# Tuning a nanobody against an ArsR-type protein from Haloferax sulfurifontis

The target is an HTH arsR-type domain-containing protein from Haloferax sulfurifontis, possibly just one domain of it. The binder is a nanobody (VHH) of 121 residues.

Target sequence: MPEHTHGEAIDEVSGTRWEDLLGDGSKPAILLGMLARRHEDLNKTDIAKAADVTRMTVDRNLGDLLDLGVIKPTRKAGNAQMYQFDADSHVGAALLELDRALMLTAVDDEQRE

Starting nanobody sequence: QVQLVESGGGSVQAGGSLRLSCAASGYTYSIRAMAWFRQAPGKGDERVAVILIGDGATNYADSVKGRFTISQDNAKNTVYLQMNSLKPEDTALYYCASVAYVNYRGISYNWGQGTQVTVSS

Modelled complex:
Amino acid sequence: MPEHTHGEAIDEVSGTRWEDLLGDGSKPAILLGMLARRHEDLNKTDIAKAADVTRMTVDRNLGDLLDLGVIKPTRKAGNAQMYQFDADSHVGAALLELDRALMLTAVDDEQRE
Amino acid sequence: QVQLVESGGGSVQAGGSLRLSCAASGYTYSIRAMAWFRQAPGKGDERVAVILIGDGATNYADSVKGRFTISQDNAKNTVYLQMNSLKPEDTALYYCASVAYVNYRGISYNWGQGTQVTVSS
């Protein structure tokens, strides 16, 4: 077992299983970021932060995701359009199941030694 | 960033019950899953139970199905492991883990220090 400091939580950071499966890409990053915050709607700046991409990257990719129905517009907050991951859409529901499977895989792969 | 504290371990006779708790604190809003693992003498780690935070989906190791139940307290970032019909083979250090997305390229794992469970025949 790596000598973690006993009596303390040990943080380990590694790549996501989403990235392992799908590789680098702006659309998967946007989808995961919005899926992780799927219970709230987000403006484009929020999406960029959640996905760790630039606002310009969101601007370039959001239209395709809206067309697929995996994200949806919700409301306006002042001048900002808000968006949300659509877990009830065909594609959104499938991605949520994929995320669940990938999360179980991640848990099974990380064991304390 | 995330700290996990286990409690509820101890000694019990075979057939008895124990309830373990794992309280998460710190940067907890991004936690996607919490799990209980155990390490018995002379064995590697075994994932005993996992719960997906939010939707409550659970999964159990075959060795504990029907006897152990993982649950969450929606308000307190706490998960529990109810352990019934305990057997000497359940003797182990039980520890919890959390899994959180940092971003697309990063996942954070956190581990507690563990709580000892000893089951006497």
């Amino acid at each position: 077992m790596p000598e973690h400091t006993h009596g303390e939580a040990i943080d380990e950071v590694s790549g996501t299983r989403w990235e392992d499966l799908l590789g680098d890409g702006s659309k998967p990053a946007i989808l995961l970021g919005m899926l992780a915050r799927r219970h709230e709607d987000l403006n484009k700046t929020d999406i960029a932060k959640a996905a760790d991409v630039t606002r310009m990257t969101v601007d370039r990719n959001l239209g395709d995701l809206l067309d697929l129905g995996v994200i949806k517009p919700t409301r306006k907050a002042g001048n900002a359009q808000m968006y949300q991951f659509d877990a009830d859409s065909h594609v959104g529901a499938a991605l949520l199941e994929l995320d669940r499977a990938l999360m179980l895989t991640a848990v099974d792969d990380e064991q304390r030694e | 960033q995330v700290q996990l504290v286990e409690s509820g371990g101890g000694s019990v006779q075979a057939g008895g019950s124990l309830r373990l708790s794992c309280a998460a604190s710190g940067y907890t809003y991004s936690i996607r899953a919490m799990a209980w693992f155990r390490q018995a003498p002379g064995k590697g780690d075994e994932r005993v139970a996992v719960i997906l935070i939010g939707d409550g989906a659970t999964n159990y190791a075959d060795s504990v199905k029907g006897r152990f139940t993982i649950s969450q307290d929606n308000a307190k970032n706490t998960v529990y492991l109810q352990m019934n019909s305990l057997k000497p083979e359940d003797t182990a250090l039980y520890y919890c883990a959390s899994v959180a997305y940092v971003n697309y390229r990063g996942i954070s794992y956190n581990w507690g220090q563990g709580t000892q469970v000893t089951v006497s025949s």

Numbering runs sequentially along each chain and follows no antibody scheme. Every structure and binding verdict here comes from computation, with nothing measured.

One part of the site is a target helix carrying hydrophobic Met103, Leu104 and Val107 among charged Asp99, Arg100, Asp108 and Glu110. The starting nanobody meets it with its framework and all three CDR loops. CDR3 also reaches a second patch, around target Thr16, Glu19, Asp24, Ala29 and Leu32.

Each step mutates the baseline, the best design so far, and is judged against it.

## Step 1: Y104L

In summary, Y104L is a predicted setback. Binder Tyr104, in CDR3, lies against target Trp18, Glu19, Pro28, Ala29 and Leu32 and hydrogen-bonds to the Gly23 backbone, while its own backbone bonds to target Thr16. Leucine lacks both ring and hydroxyl, which may matter, but the variant cannot be placed reliably enough to tell. Tyrosine stays.

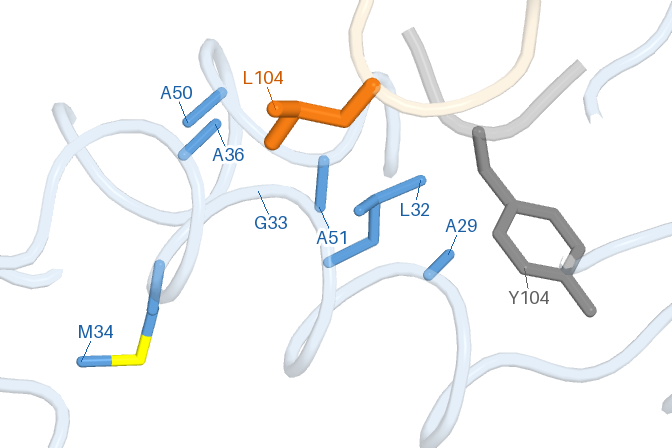
Y104L laid onto the earlier pose near target Ala29, Leu32 and Ala50, with the old side chain gray, the new one orange and target residues blue. Only one of the repeated predictions is pictured each time, with dashes for its possible hydrogen bonds; some don't hold up in repeat predictions, and the text doesn't count them.

## Step 2: Y109G

All told, the Y109G variant is predicted to bind far more weakly. Binder Tyr109, in CDR3, rests against target Glu110. Glycine removes that side chain and may also loosen the loop. No dependable pose emerges, and the mutation is dropped.

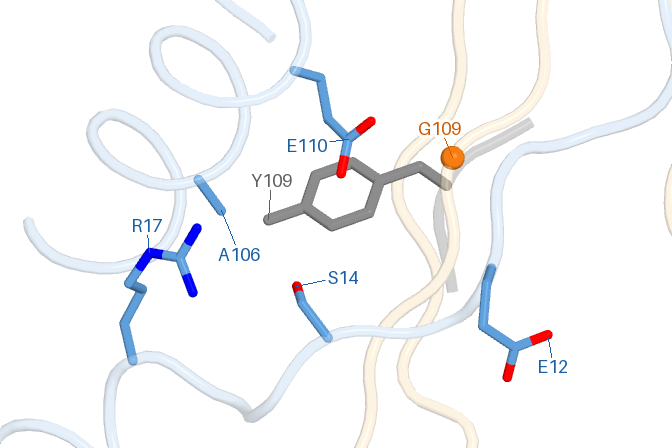
Y109G with target Glu12, Ser14, Ala106 and Glu110.

## Step 3: L52A

Under L52A, the interface is expected to become much weaker. Binder Leu52, in CDR2, touches target Arg100 and Met103. Alanine is probably too short to reach their nonpolar portions, although the variant's placement is uncertain. Leucine is kept.

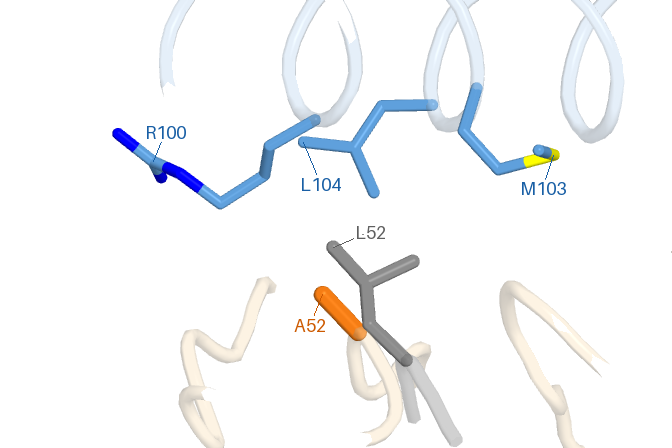
L52A beside target Arg100, Met103 and Leu104.

## Step 4: N59L

For N59L, the computed verdict is destabilizing for binding. Binder Asn59, in CDR2, sits against target Leu104, so another leucine might seem a natural partner. Yet the variant has no trustworthy pose, and the old contact does not explain the loss. The baseline stands.

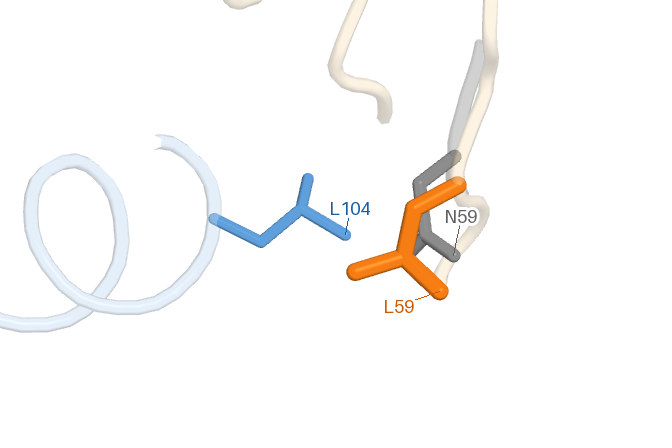
N59L beside target Leu104.

## Step 5: N103Q

Here N103Q sharply lowers predicted binding. Binder Asn103, in CDR3, only grazes target Thr16 and Asp52, and glutamine carries the same amide one carbon farther out. Such light contacts cannot account for so large a loss, and the new complex is unresolved. Asparagine, which may help shape the loop, is retained.

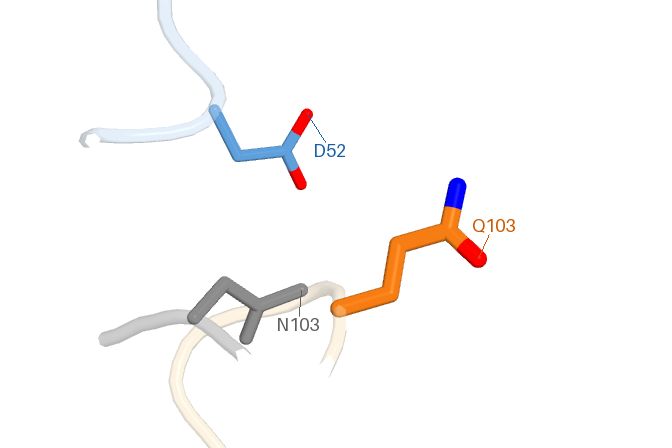
N103Q laid onto the earlier pose beside target Asp52.

## Step 6: R32L

If R32L goes ahead, the baseline is predicted to be the better binder by far. Binder Arg32, in CDR1, forms a salt bridge with target Asp99 and leans on Met103. Leucine offers nonpolar surface but no charge. The missing bridge is a plausible cause, though no reliable pose confirms it. Arginine stays.

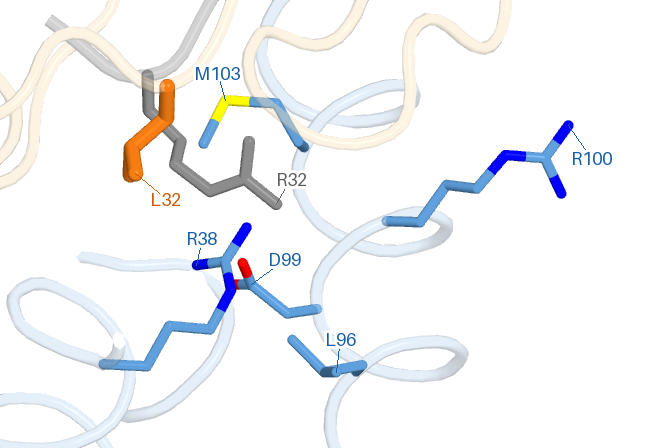
R32L among target Arg38, Asp99, Arg100 and Met103.

## Step 7: D55A and I107K

Together, D55A and I107K amount to a predicted setback. Binder Asp55, in CDR2, makes a salt bridge with target Arg100, while binder Ile107, in CDR3, touches target Gly15 and Thr16. Alanine cannot keep the bridge, and lysine puts charge where a hydrophobic group sat. Either could be responsible, and the new contacts are uncertain. Neither is kept.

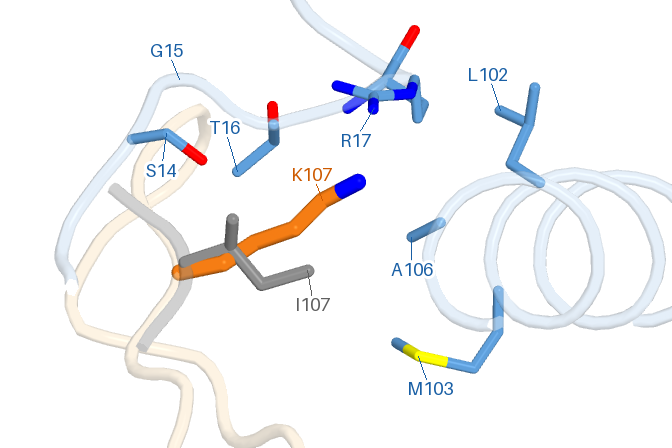
I107K laid onto the earlier pose near target Gly15, Thr16 and Met103.

## Step 8: R105F

Overall, the R105F variant is modelled as binding more weakly. Binder Arg105, in CDR3, lies along target Glu19 and forms a salt bridge with Asp24. An uncharged ring presumably suits this acidic patch less well, though the variant finds no convincing placement. Arginine remains.

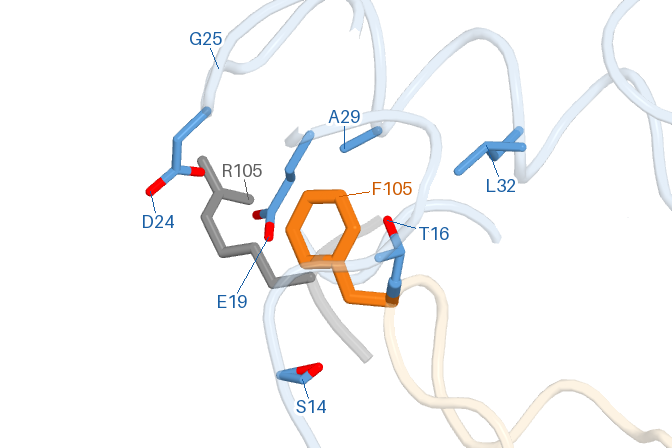
R105F near target Glu19, Asp24 and Ala29.

## Step 9: Y101F and Y104N

Under Y101F and Y104N, the predicted interface becomes weaker. Binder Tyr101, in CDR3, spans target Thr16, Leu32 and Met103, and phenylalanine removes only its hydroxyl. Asparagine at binder position 104 gives up the ring that covers target Ala29 and Leu32. The pose is unreliable and the two effects cannot be separated. Both mutations are discarded.

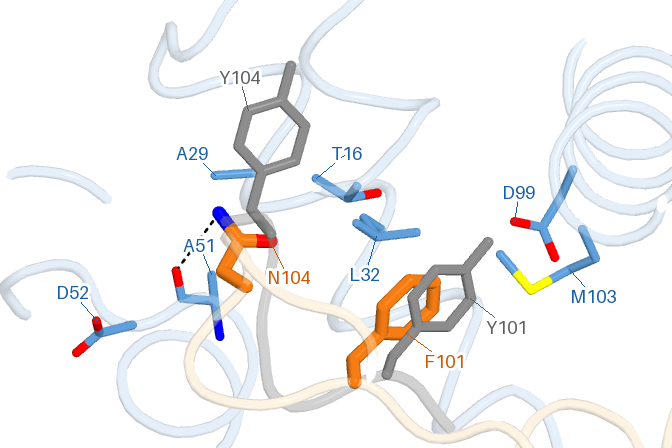
Y101F and Y104N with target Thr16, Ala29, Leu32 and Met103.

## Step 10: Y104G and G106K

For Y104G with G106K, the computed verdict is stabilizing for binding. Binder Gly104 loses the tyrosine's contacts but forms a backbone-to-backbone hydrogen bond with target Ala50. Binder Gly106, also in CDR3, only brushes target Thr16, and lysine extends that light touch to Glu12, Val13 and Ser14.

Between them, binder Arg105 changes partners. It gives up target Glu19 and the Asp24 salt bridge, settles against Ala29, and hydrogen-bonds to the backbones of Asp24 and Asp52. Glycine may let the loop reseat itself, but neither mutation can be credited alone. Both enter the baseline.

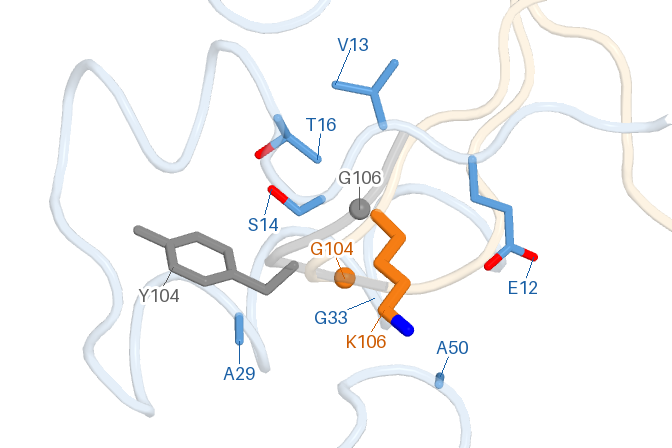
Y104G and G106K with target Val13, Thr16, Ala29 and Ala50.

## Step 11: S108R

Here S108R raises predicted binding. Binder Ser108, in CDR3, hardly reaches target Ile10 and Asp11. Arginine forms a salt bridge with target Asp11 and lies against Val13, while binder Tyr101 regains a contact with target Thr16 lost in the previous step. Length and positive charge together probably suit this acidic strand. The mutation is carried forward.

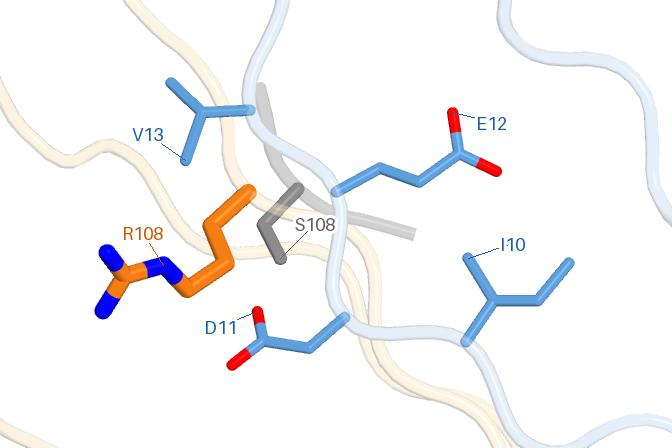
S108R beside target Ile10, Asp11, Glu12 and Val13.

## Step 12: Y101L and G104S

If Y101L and G104S go ahead, the baseline is expected to be roughly matched. Binder Tyr101 now touches target Thr16, Leu32, Ala36, Asp99 and Met103 and hydrogen-bonds to Asp99, whereas leucine keeps only Leu32. Binder Ser104 retains the backbone bond to target Ala50, adds hydrogen bonds to Thr16 and the backbones of Ala29, Gly33 and Ala50, and nestles against Ala29, Leu32 and Ala51.

Gains at one position may offset losses at the other, but the pose also shifts and alters contacts elsewhere. The baseline is unchanged.

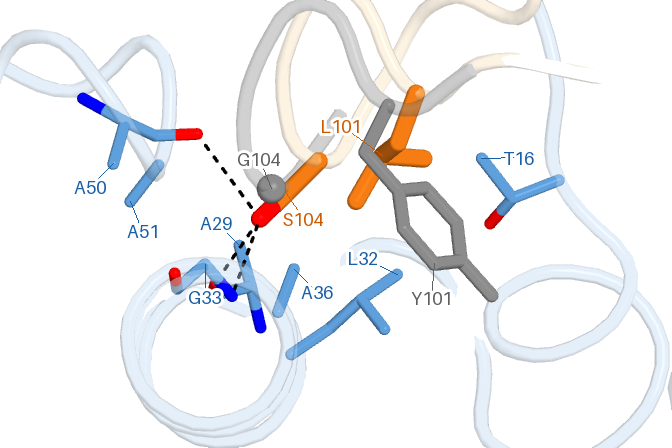
Y101L and G104S with target Thr16, Ala29, Leu32, Gly33 and Ala50.

## Step 13: G104W

In short, G104W is a large predicted setback. Binder Trp104 contacts target Glu19, Asp24, Pro28, Ala29 and Leu32, and its backbone bonds to Thr16 instead of Ala50. Binder Arg105 leaves target Ala29 and the Asp24 backbone for salt bridges with Glu19 and Asp24.

This resembles the starting arrangement, suggesting that a bulky ring holds the loop in a less favorable position despite its extensive contacts. Glycine stays.

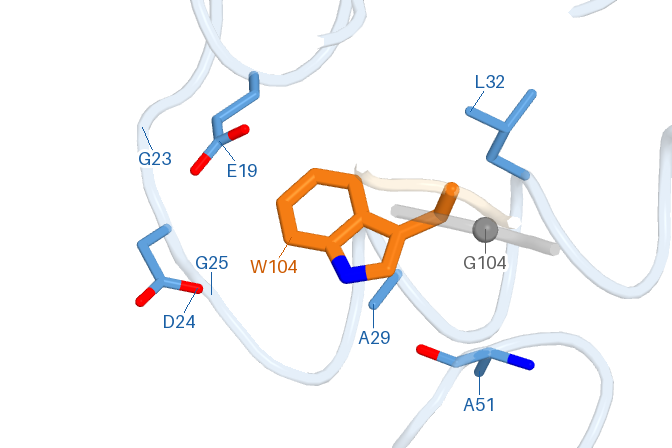
G104W among target Glu19, Asp24, Ala29 and Leu32.

## Step 14: R105Y and I107V

All told, the variant with R105Y and I107V is predicted to bind far more weakly. Binder Arg105 hydrogen-bonds to the backbones of target Asp24 and Asp52, which tyrosine would struggle to reproduce. Binder Ile107 pairs its backbone with target Ser14 and touches Met103, which the shorter valine might miss. With no credible pose and two simultaneous changes, the cause remains open. Neither is adopted.

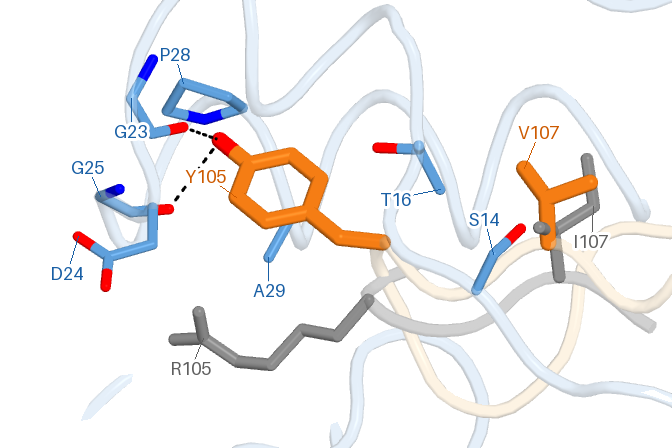
R105Y and I107V with target Ser14, Thr16, Asp24 and Ala29.

## Step 15: Y101P

Under Y101P, the modelled interface becomes weaker. Binder Pro101 touches only target Ala36, losing the tyrosine's broad coverage and its hydrogen bond to Asp99. Proline may also constrain the loop. New contacts elsewhere, from binder Ala57 and Asn59 to target Leu104 and from binder Trp111 to target Glu12, apparently do not compensate. Tyrosine is kept.

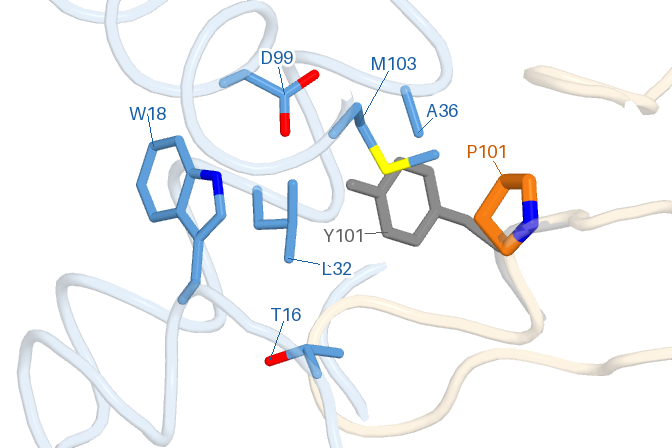
Y101P with target Thr16, Leu32, Ala36, Asp99 and Met103.

## Step 16: R108Y

For R108Y, the predicted verdict is strongly destabilizing for binding. Binder Arg108 pairs with target Asp11 and rests on Val13. Tyrosine is large but cannot form the salt bridge, which suggests that bulk alone is insufficient here. The variant's own contacts cannot be assigned, and arginine remains.

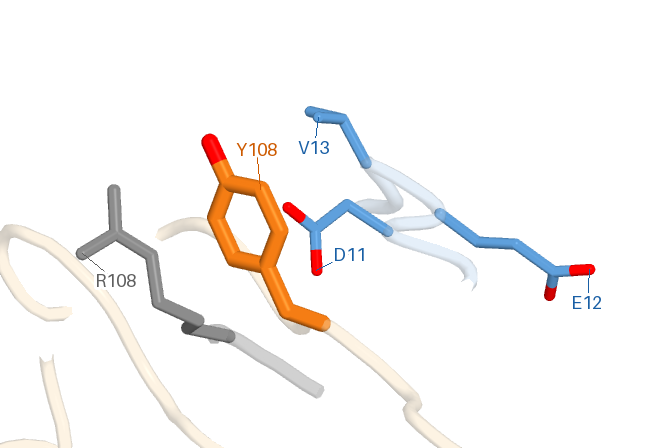
R108Y beside target Asp11, Glu12 and Val13.

## Step 17: N103L

Here N103L greatly lowers computed binding. Binder Asn103 now sits against target Asp52. Leucine is similar in size but nonpolar, and yields no reliable complex. Since glutamine also fares badly, on the earlier baseline, this position may need both short length and polarity. Asparagine stays.

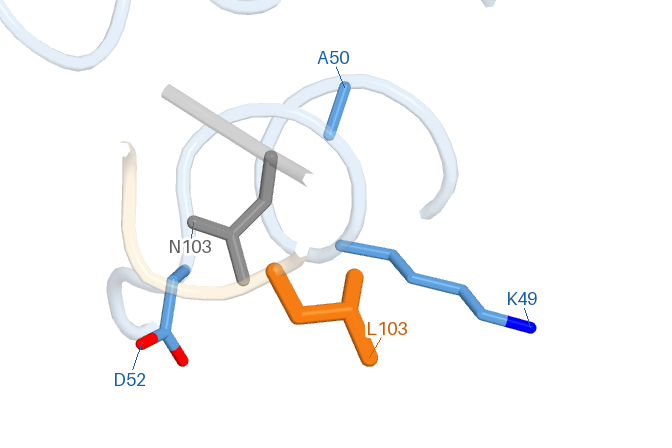
N103L laid onto the earlier pose near target Lys49, Ala50 and Asp52.

## Step 18: V99F

If V99F goes ahead, the baseline is predicted to be outperformed by a wide margin. Binder Val99, in CDR3, currently touches only target Met103. Phenylalanine keeps that contact and reaches target Val107 and Glu110, while binder Tyr109 and Trp111 also gain contact with that glutamate. The ring probably fills spare room along successive turns of the helix. The mutation is kept.

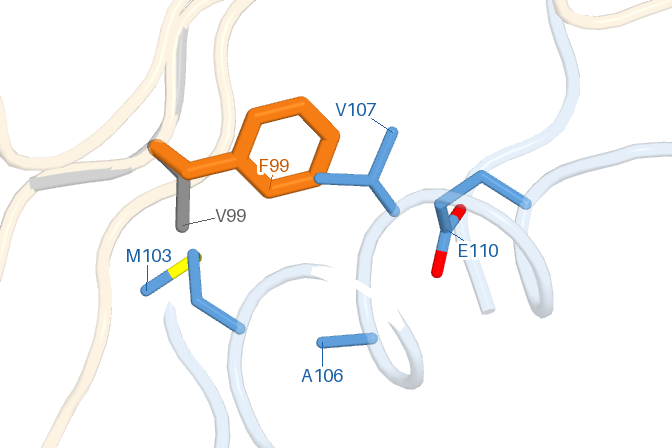
V99F against target Met103, Ala106, Val107 and Glu110.

## The resulting design

The best design carries V99F, Y104G, G106K and S108R. It is predicted to bind far better than the starting nanobody, and its interface is modelled with confidence.

Final sequence: QVQLVESGGGSVQAGGSLRLSCAASGYTYSIRAMAWFRQAPGKGDERVAVILIGDGATNYADSVKGRFTISQDNAKNTVYLQMNSLKPEDTALYYCASFAYVNGRKIRYNWGQGTQVTVSS

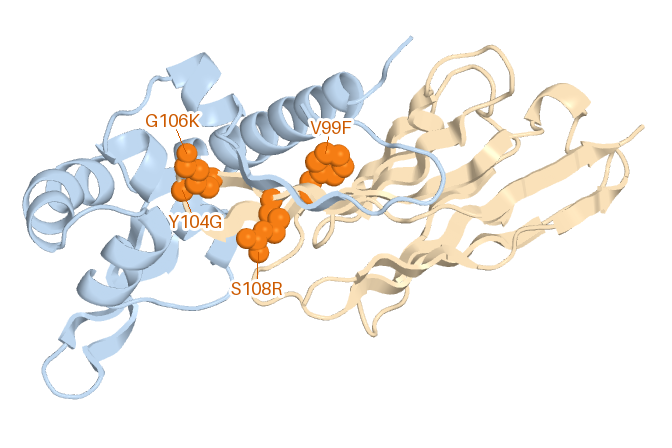
The whole final complex, with the target pale blue, the binder pale orange and the side chains that differ from the start as orange spheres.

## What this target wants from a binder

Along the target helix, the predictions favor a well-filled hydrophobic center bordered by complementary charges. Binder Phe99, Leu52, Val50 and Phe37 cover target Met103, Leu104 and Val107, and binder Tyr109 rests on target Glu110. Binder Arg32, Asp55 and Arg47 pair with target Asp99, Arg100 and Asp108, respectively. Single mutations support the binder's aromatic rings at 99 and 109, leucine at 52 and arginine at 32, while the other roles rest mainly on modelled contacts.

Along the target strand, the models favor a long, positive side chain at binder position 108, facing target Asp11. They also show backbone pairing from binder Ile107, Tyr109 and Trp111 to target Ser14, Glu12 and Ile10. In the middle of the binder's CDR3, they favor tyrosine at 101, asparagine at 103, a small residue at 104 and arginine at 105. The separate contribution of binder Lys106 is unknown.

The predictions argue against trimming the binder's helix contacts, removing its charged partners for target residues, or placing proline at 101, tryptophan at 104, glutamine at 103, or leucine at 59 or 103. They favor added bulk against the helix at binder position 99, and room at position 104 for the loop's backbone to approach the target.